# Tuning a minibinder against a bacterial DUF559 protein

The target was a bacterial protein containing a DUF559 domain, and the sequence used may represent only part of it.

Target sequence: MQLTNHHHLPYNPKLVERAKELRKNMTKAERKLWYEYLKNFQYRVHRQRPIDQFIVDFYCPELKLVIEIDGDSHNREDAQNYDLERTQILSGYGLTVIRFTNQEVLSNFEGVCGVIGSLIPPTPLDKGGFDPSLLRGFDPPNPP

The starting point was a minibinder of 64 residues: MKKLKFLKLTVLKKKGGLILIMIYVEIDGVTAEIYFMRPEEEKEEVRRAFEKAQKEYEEEEKKQ

Predicted complex (target, then binder):
Amino acid sequence: MQLTNHHHLPYNPKLVERAKELRKNMTKAERKLWYEYLKNFQYRVHRQRPIDQFIVDFYCPELKLVIEIDGDSHNREDAQNYDLERTQILSGYGLTVIRFTNQEVLSNFEGVCGVIGSLIPPTPLDKGGFDPSLLRGFDPPNPP
Amino acid sequence: MKKLKFLKLTVLKKKGGLILIMIYVEIDGVTAEIYFMRPEEEKEEVRRAFEKAQKEYEEEEKKQ
Repeated sequence: MQLTNHHHLPYNPKLVERAKELRKNMTKAERKLWYEYLKNFQYRVHRQRPIDQFIVDFYCPELKLVIEIDGDSHNREDAQNYDLERTQILSGYGLTVIRFTNQEVLSNFEGVCGVIGSLIPPTPLDKGGFDPSLLRGFDPPNPP
Repeated sequence: MKKLKFLKLTVLKKKGGLILIMIYVEIDGVTAEIYFMRPEEEKEEVRRAFEKAQKEYEEEEKKQ
């Protein structure tokens, strides 16, 4: 199967103007993560990118990675609720979704960057997206 | 090099031969939720890989 790049992901064109507004009015946590880390990331990151019916906070097409900063009202222990349909749809496009709280970004910033950095595969992009070998400390699978 | 501590794996949903998996990971006291979908038949492979990653983290801790 040939994986397509990010410009083939569908989106609702009515979201374009709202996405532009969100990019101009980023939250404090979004600004911190962008300007202090993601702006200079080794792969291109898009801010407030429309995908399907959603606008995601950050999207890295080369890693097939979506990064979202949730508001403080989100209940982390009951992650099955409000955001499940959104995450299912995004993950169904072959994307990996990672979520942080505002508090984590603002108060534990280096840890947030460490988590994101740990998702960079040792071999760039020939397979795309989240690699299950991350679960084994980046051991490559045996070739058939 | 910083290593992910693998805290918990949860299968959130099954639909159409696919499962939505969420894993909790930690670095430097920051926990994060990572979501991805895999074919349902891979469930036990993913679980074993998760458990191996947990064990490898514990072994690295002992070397400290």

The site centered on a target strand running from Thr96 to Phe100, with one helix carrying Thr87, Gln88 and Ser91, another carrying Gly111, Val115 and Ser118, and a loop around Leu134 nearby. The starting binder paired its third strand with the target's strand, backbone to backbone. All structures and binding effects described here were computed, not measured in a laboratory.

## Design 1

Mutating the binder's Gly29 to Glu ranked far worse than the start. This loop glycine had no consistent contact with the target, yet the mutant could not be placed with confidence. Glycine allows backbone angles that other residues resist, and the turn into the third strand may need them.

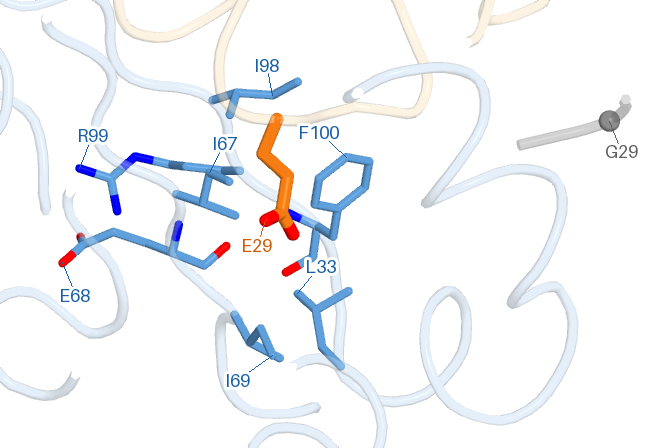
Gly29 to Glu laid onto the earlier pose near target Ile98, Arg99 and Phe100, with the old residue gray, the new one orange and target residues blue. Only one of the repeated predictions is pictured each time, with dashes for its possible hydrogen bonds; a bond that most other predictions lack is treated as absent in the text.

## Design 2

Lys2 to Tyr and Val25 to Phe together were predicted to diminish binding. In the binder's opening loop, Tyr2 gave up the lysine's faint contact with target Glu110. On its second strand, Phe25 leaned on target Val115, which the valine had only grazed. The contacts don't explain the decline, and the start remained the best design so far.

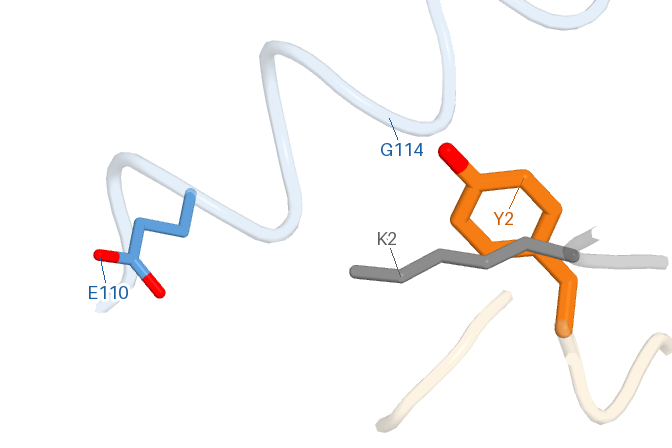
Lys2 to Tyr, with target Glu110 and Gly114.

## Design 3

With Leu12 to Phe, Ile34 to Arg and Tyr35 to Ile, predicted affinity fell steeply. No reliable pose emerged. Previously, Leu12 had brushed target Leu84, Ile34 had rested on target Ile98, and Tyr35 had lain across target Thr87, Val97 and Arg99. Forcing a charge into the greasy spot at 34 is a plausible culprit, though any of the mutations could have contributed.

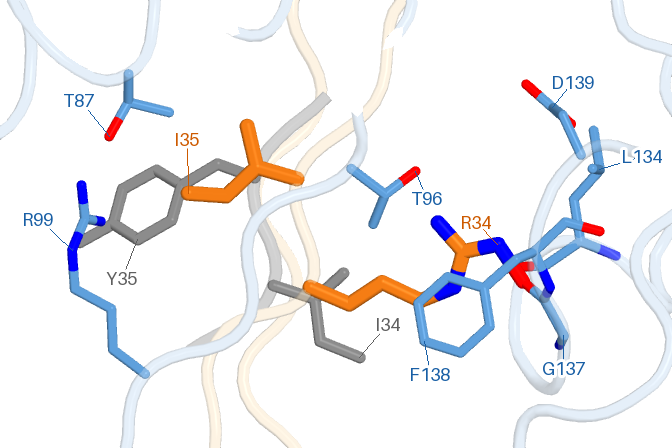
Tyr35 to Ile and Ile34 to Arg, with target residues including Thr87, Thr96, Arg99 and Leu134.

## Design 4

Glu33 to Met and Ala49 to Glu made the modelled interaction stronger, and both were kept. Met33 preserved the backbone hydrogen bonding to target Arg99. Glu49, on the binder's helix, just reached target Leu134, whereas the alanine had made no lasting contact. Nearby, binder Ile34 gained contact with target Leu135 and binder Arg38 bonded to the backbone of target Leu134, suggesting a closer fit against that loop.

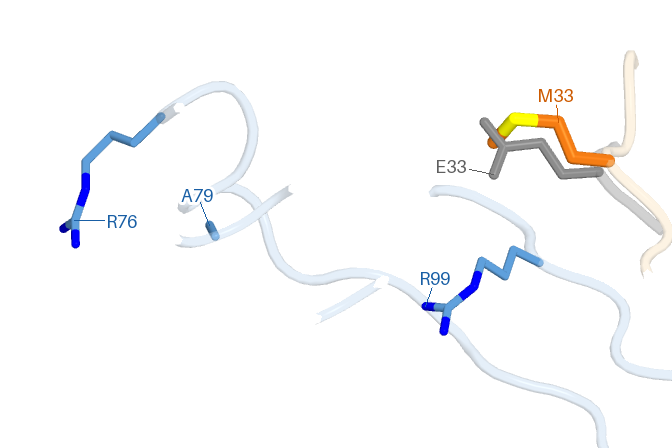
Glu33 to Met, with target Arg76, Ala79 and Arg99.

## Design 5

Ile27 to Lys was predicted to boost binding and joined the best design so far. The isoleucine, on the second strand, had sat against target Gly114 and Val115. Lysine stayed against Gly114 and added a hydrogen bond to target Ser118, while binder Val30 picked up Val115. A flexible chain with a polar tip may suit this partly polar helix surface.

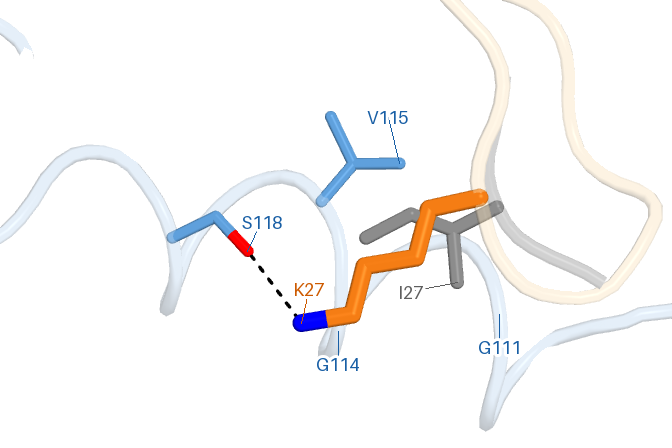
Ile27 to Lys, with target Gly111, Gly114, Val115 and Ser118.

## Design 6

Returning Met33 to Glu left the ranking about the same, so methionine stayed. Either residue bonded to target Arg99 through its backbone. This suggests that the gain in design 4 owed more to Glu49 than to Met33.

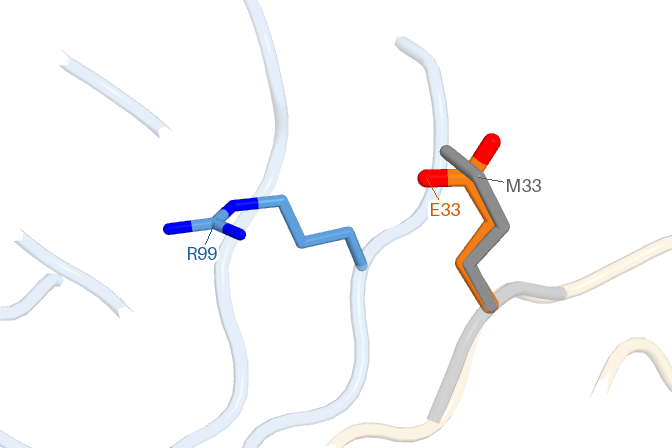
Met33 to Glu, beside target Arg99.

## Design 7

The pair Leu20 to Tyr and Lys27 to Tyr ranked worse than design 5. On the second strand, position 20 moved from target Gln88 to Ser91. Tyr27 covered target Gly111, Gly114 and Val115 but made no bond to Ser118. The binder shifted, bringing its Asp28 close to the target's similarly negative Glu110, perhaps to make room for the rings.

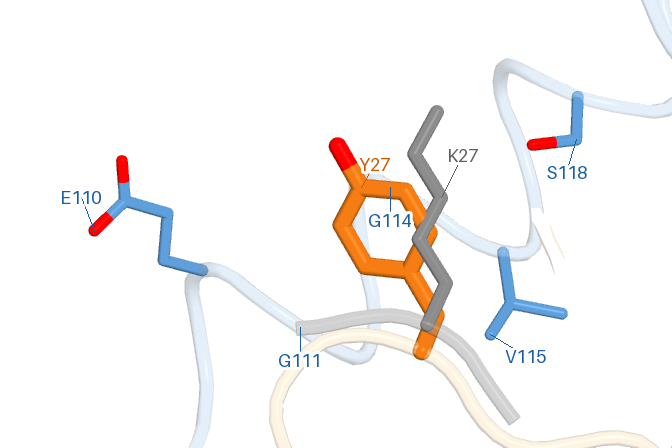
Lys27 to Tyr, with target Glu110, Gly111, Gly114, Val115 and Ser118.

## Design 8

Predicted affinity fell with Met33 to Leu, Met37 to Tyr and Glu49 to Gln. Leu33 kept the strand pairing, and Gln49 still skimmed target Leu134. Tyr37 retained the methionine's contacts with target Gln88, Ser91 and Phe138 and added Gly92. The extra contact brought no net benefit, and the cause of the drop is unclear.

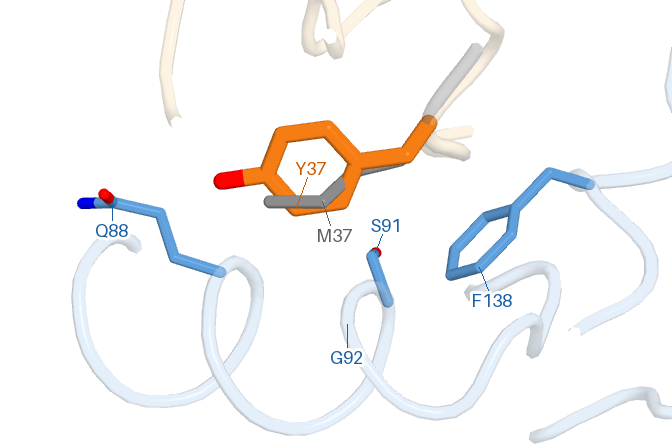
Met37 to Tyr, with target Gln88, Ser91, Gly92 and Phe138.

## Design 9

Combining Leu20 to Arg, Lys27 to Tyr and Tyr35 to Met was predicted to bind far worse. Arg20 gained a hydrogen bond to target Ser91, but binder Lys13 let go of target Gln88. Tyr27 again lacked the bond to target Ser118, and binder Asp28 again approached target Glu110. Met35 kept its backbone pairing but lost the ring's side-chain contacts with target Val97 and Arg99. These losses may have added up.

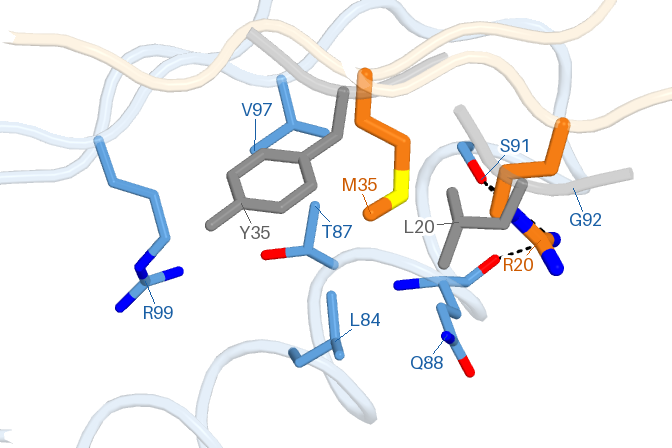
Tyr35 to Met and Leu20 to Arg, with target residues including Thr87, Gln88, Ser91, Val97 and Arg99.

## Design 10

Val30 to Ala, Met37 to Gln and Lys52 to Gln ranked better, and this became the best design so far. Ala30 stayed against target Asn108, Gly111 and Val112 while releasing Phe100 and Val115. Gln37 kept hold of target Phe138 and added hydrogen bonds to target Ser91 and the backbone of Gln88, which methionine's side chain had not offered. Position 52 stayed clear of the target.

The amide's new bonds are an appealing explanation, but the mutations were not separated. Binder Lys27 also traded its bond to target Ser118 for contact with Val115, so that bond was evidently dispensable.

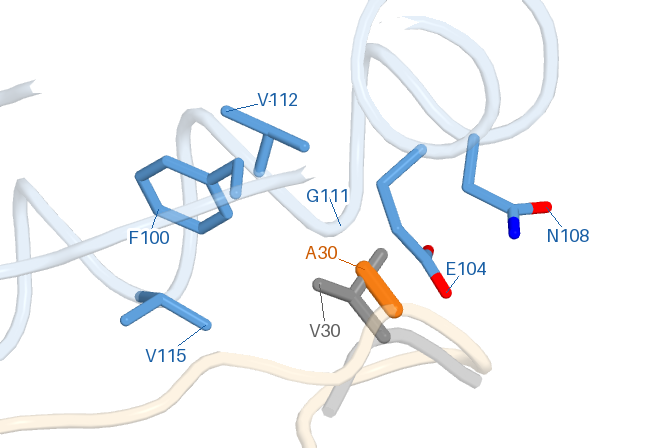
Val30 to Ala, with target Phe100, Glu104, Asn108, Gly111, Val112 and Val115.

## Design 11

Ala30 to Pro made the modelled interaction much weaker. Position 30 left its niche among target Asn108, Gly111 and Val112, and the binder moved, pulling its Phe6 and Leu18 off the target's loop. Proline restricts the backbone and lacks an amide hydrogen, which probably disturbed the start of the third strand.

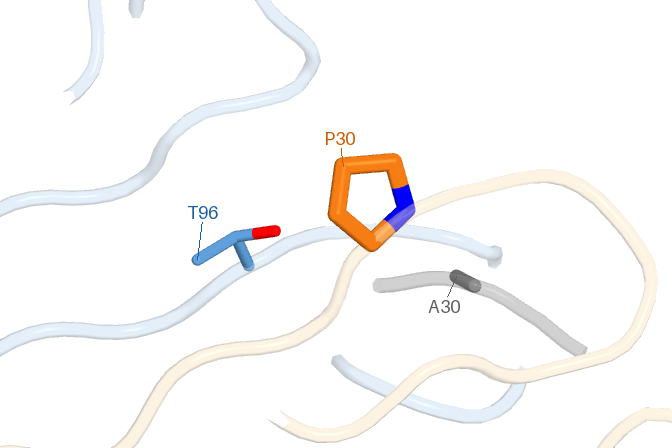
Ala30 to Pro, with the old binder laid onto the new pose and target Thr96 drawn.

## Design 12

Ala32 to Gln with Gln37 to Asp ranked far worse. The complex had no dependable pose. Ala32 had nestled against target Phe100, where a longer polar chain may not fit. Aspartate at 37 is shorter than glutamine and cannot donate a side-chain hydrogen bond to the backbone of target Gln88. Either mutation could be responsible.

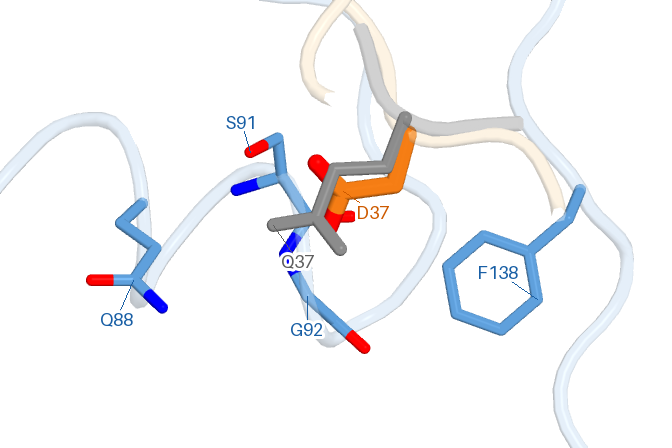
Gln37 to Asp laid onto the earlier pose, with target Gln88, Ser91, Gly92 and Phe138.

## Design 13

Predicted binding held about steady with Lys13 to Ser, which was not adopted. On the first strand, serine kept the hydrogen bond to target Gln88 without lying against it as lysine had. Neither length nor charge seemed essential here.

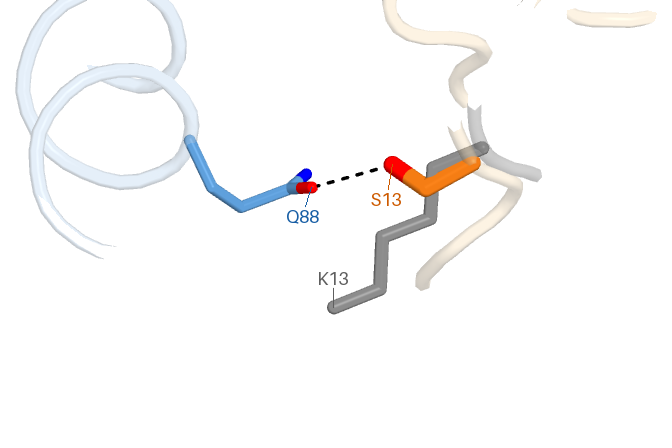
Lys13 to Ser, beside target Gln88.

## Design 14

Gly29 to Pro was predicted to diminish binding sharply. The glycine had only lightly touched target Glu104 and Asn108, but without it the pose became uncertain. Since both glutamate and proline had this effect, the turn's shape probably mattered more than its contacts.

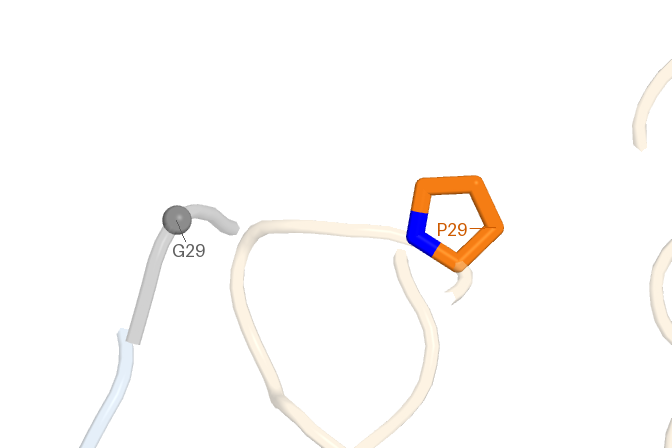
Gly29 to Pro laid onto the earlier pose, with no target residue close enough to draw.

## Design 15

Met33 to Glu, now made in design 10, again ranked about level. Backbone pairing with target Arg99 persisted, and the nearby negative charge of target Asp70 carried no evident cost. Methionine was retained.

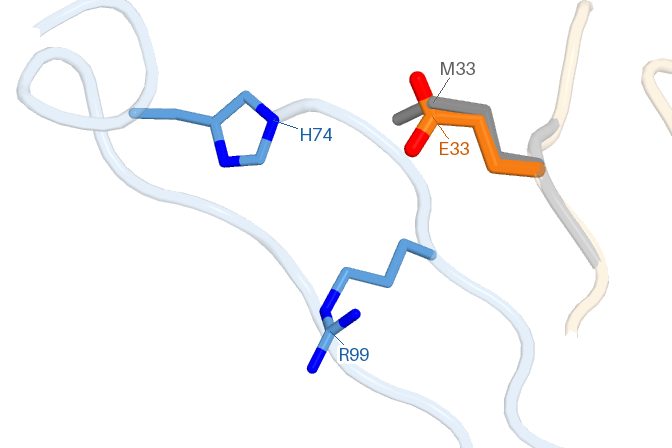
Met33 to Glu, with target His74 and Arg99.

## Design 16

Met33 to Asn also left predicted affinity essentially unchanged and was not kept. Asparagine made the same backbone connection to target Arg99. Greasy, acidic and neutral polar side chains had now all served equally well.

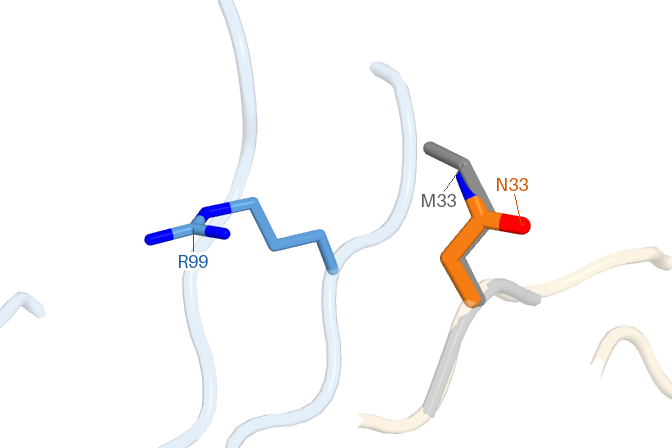
Met33 to Asn, beside target Arg99.

## Design 17

The modelled interaction got weaker with Tyr35 to Leu and Gln37 to Asn. Leu35 preserved the tyrosine's contacts with target Thr87, Val97 and Arg99. Asn37 still touched target Ser91 but lost the glutamine's hydrogen bonds and its hold on target Phe138. That hints that reach matters at 37, though the leucine may share the blame.

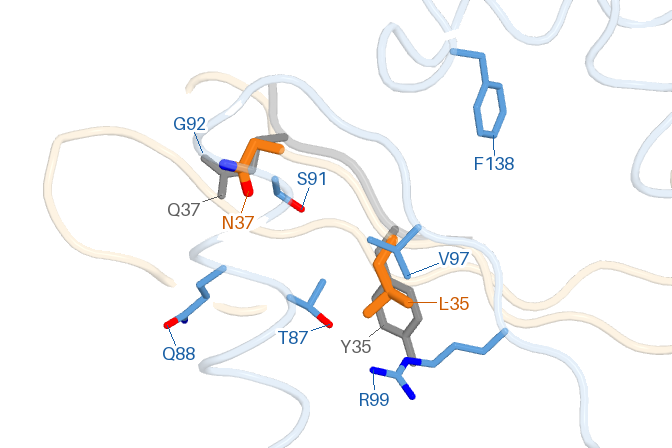
Tyr35 to Leu and Gln37 to Asn, with target residues including Thr87, Gln88, Ser91, Val97 and Phe138.

## Design 18

Phe6 to Leu plus Val25 to Lys was predicted to bind much worse. The binder found no convincing position. Phe6, on the first strand, had covered target Leu134 and Leu135, while Val25 had grazed target Val115. Shrinking the ring and adding a charge could each have spoiled this hydrophobic face.

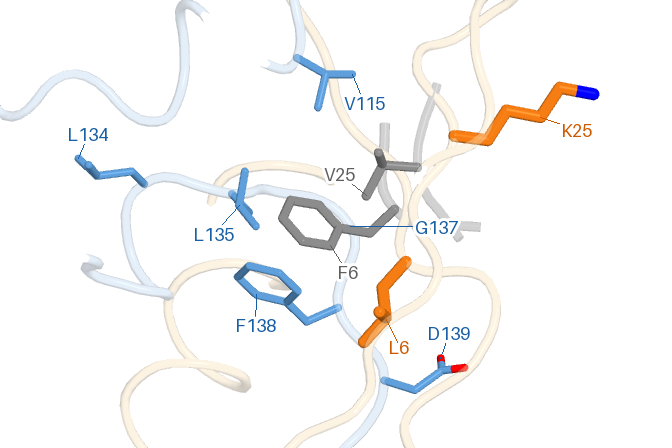
Phe6 to Leu and Val25 to Lys, with target residues including Val115, Leu134 and Leu135.

## Design 19

Lys27 to Arg and Ala32 to Ile ranked far worse. Arg27 hydrogen-bonded to target Ser118 and the backbone of Gly114, and Ile32 reached beyond target Phe100 to Val115. But the binder shifted, and its Phe6, Leu18 and Ile23 lost contacts with target Leu134 or Phe138. Added bulk on one side may have levered the other away.

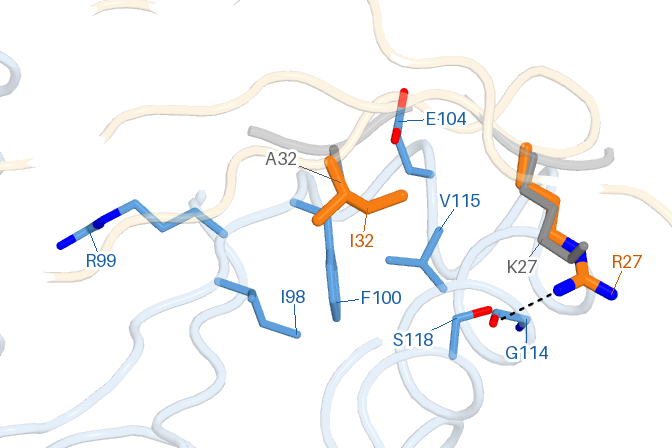
Lys27 to Arg and Ala32 to Ile, with target residues including Phe100, Gly114, Val115 and Ser118.

## What this target wants

Design 10 was the overall best, ranking far better than the start with a confidently predicted interface. It carried Ile27 to Lys, Val30 to Ala, Glu33 to Met, Met37 to Gln, Ala49 to Glu and Lys52 to Gln.

Final sequence: MKKLKFLKLTVLKKKGGLILIMIYVEKDGATAMIYFQRPEEEKEEVRREFEQAQKEYEEEEKKQ

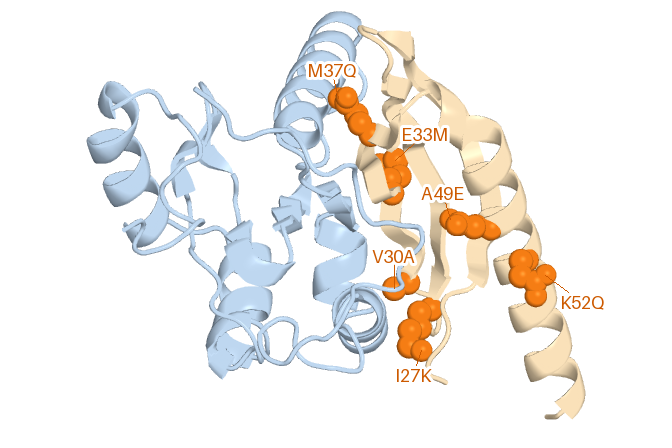
The final complex, with the target pale blue, the binder pale orange and side chains that differ from the start as orange spheres.

The predictions favored a binder whose third strand paired with target Val97 and Arg99. Position 33 contributed through its backbone and accepted varied side chains. Hydrophobic Ile34 and aromatic Tyr35 lay over the target's strand, and Gln37 had the length and polarity to bond with target Gln88 and Ser91, although these three were only changed alongside other mutations.

Around that strand, the favored design held the target's Leu134 to Phe138 loop with hydrophobic Phe6, Leu18, Ile23 and Phe36 and with hydrogen bonds from Arg38, and placed Glu49 nearby. Lysine beat isoleucine at 27, either lysine or serine could bond to target Gln88 from 13, and small alanines fitted at 30 and 32.

The predictions argued most directly against replacing Gly29 or putting proline at 30. More tentatively, they disfavored bulk at 27 or 32, charge at 25 or 34, and a shortened side chain at 37, especially where a local gain cost the binder its hold on the target's loop.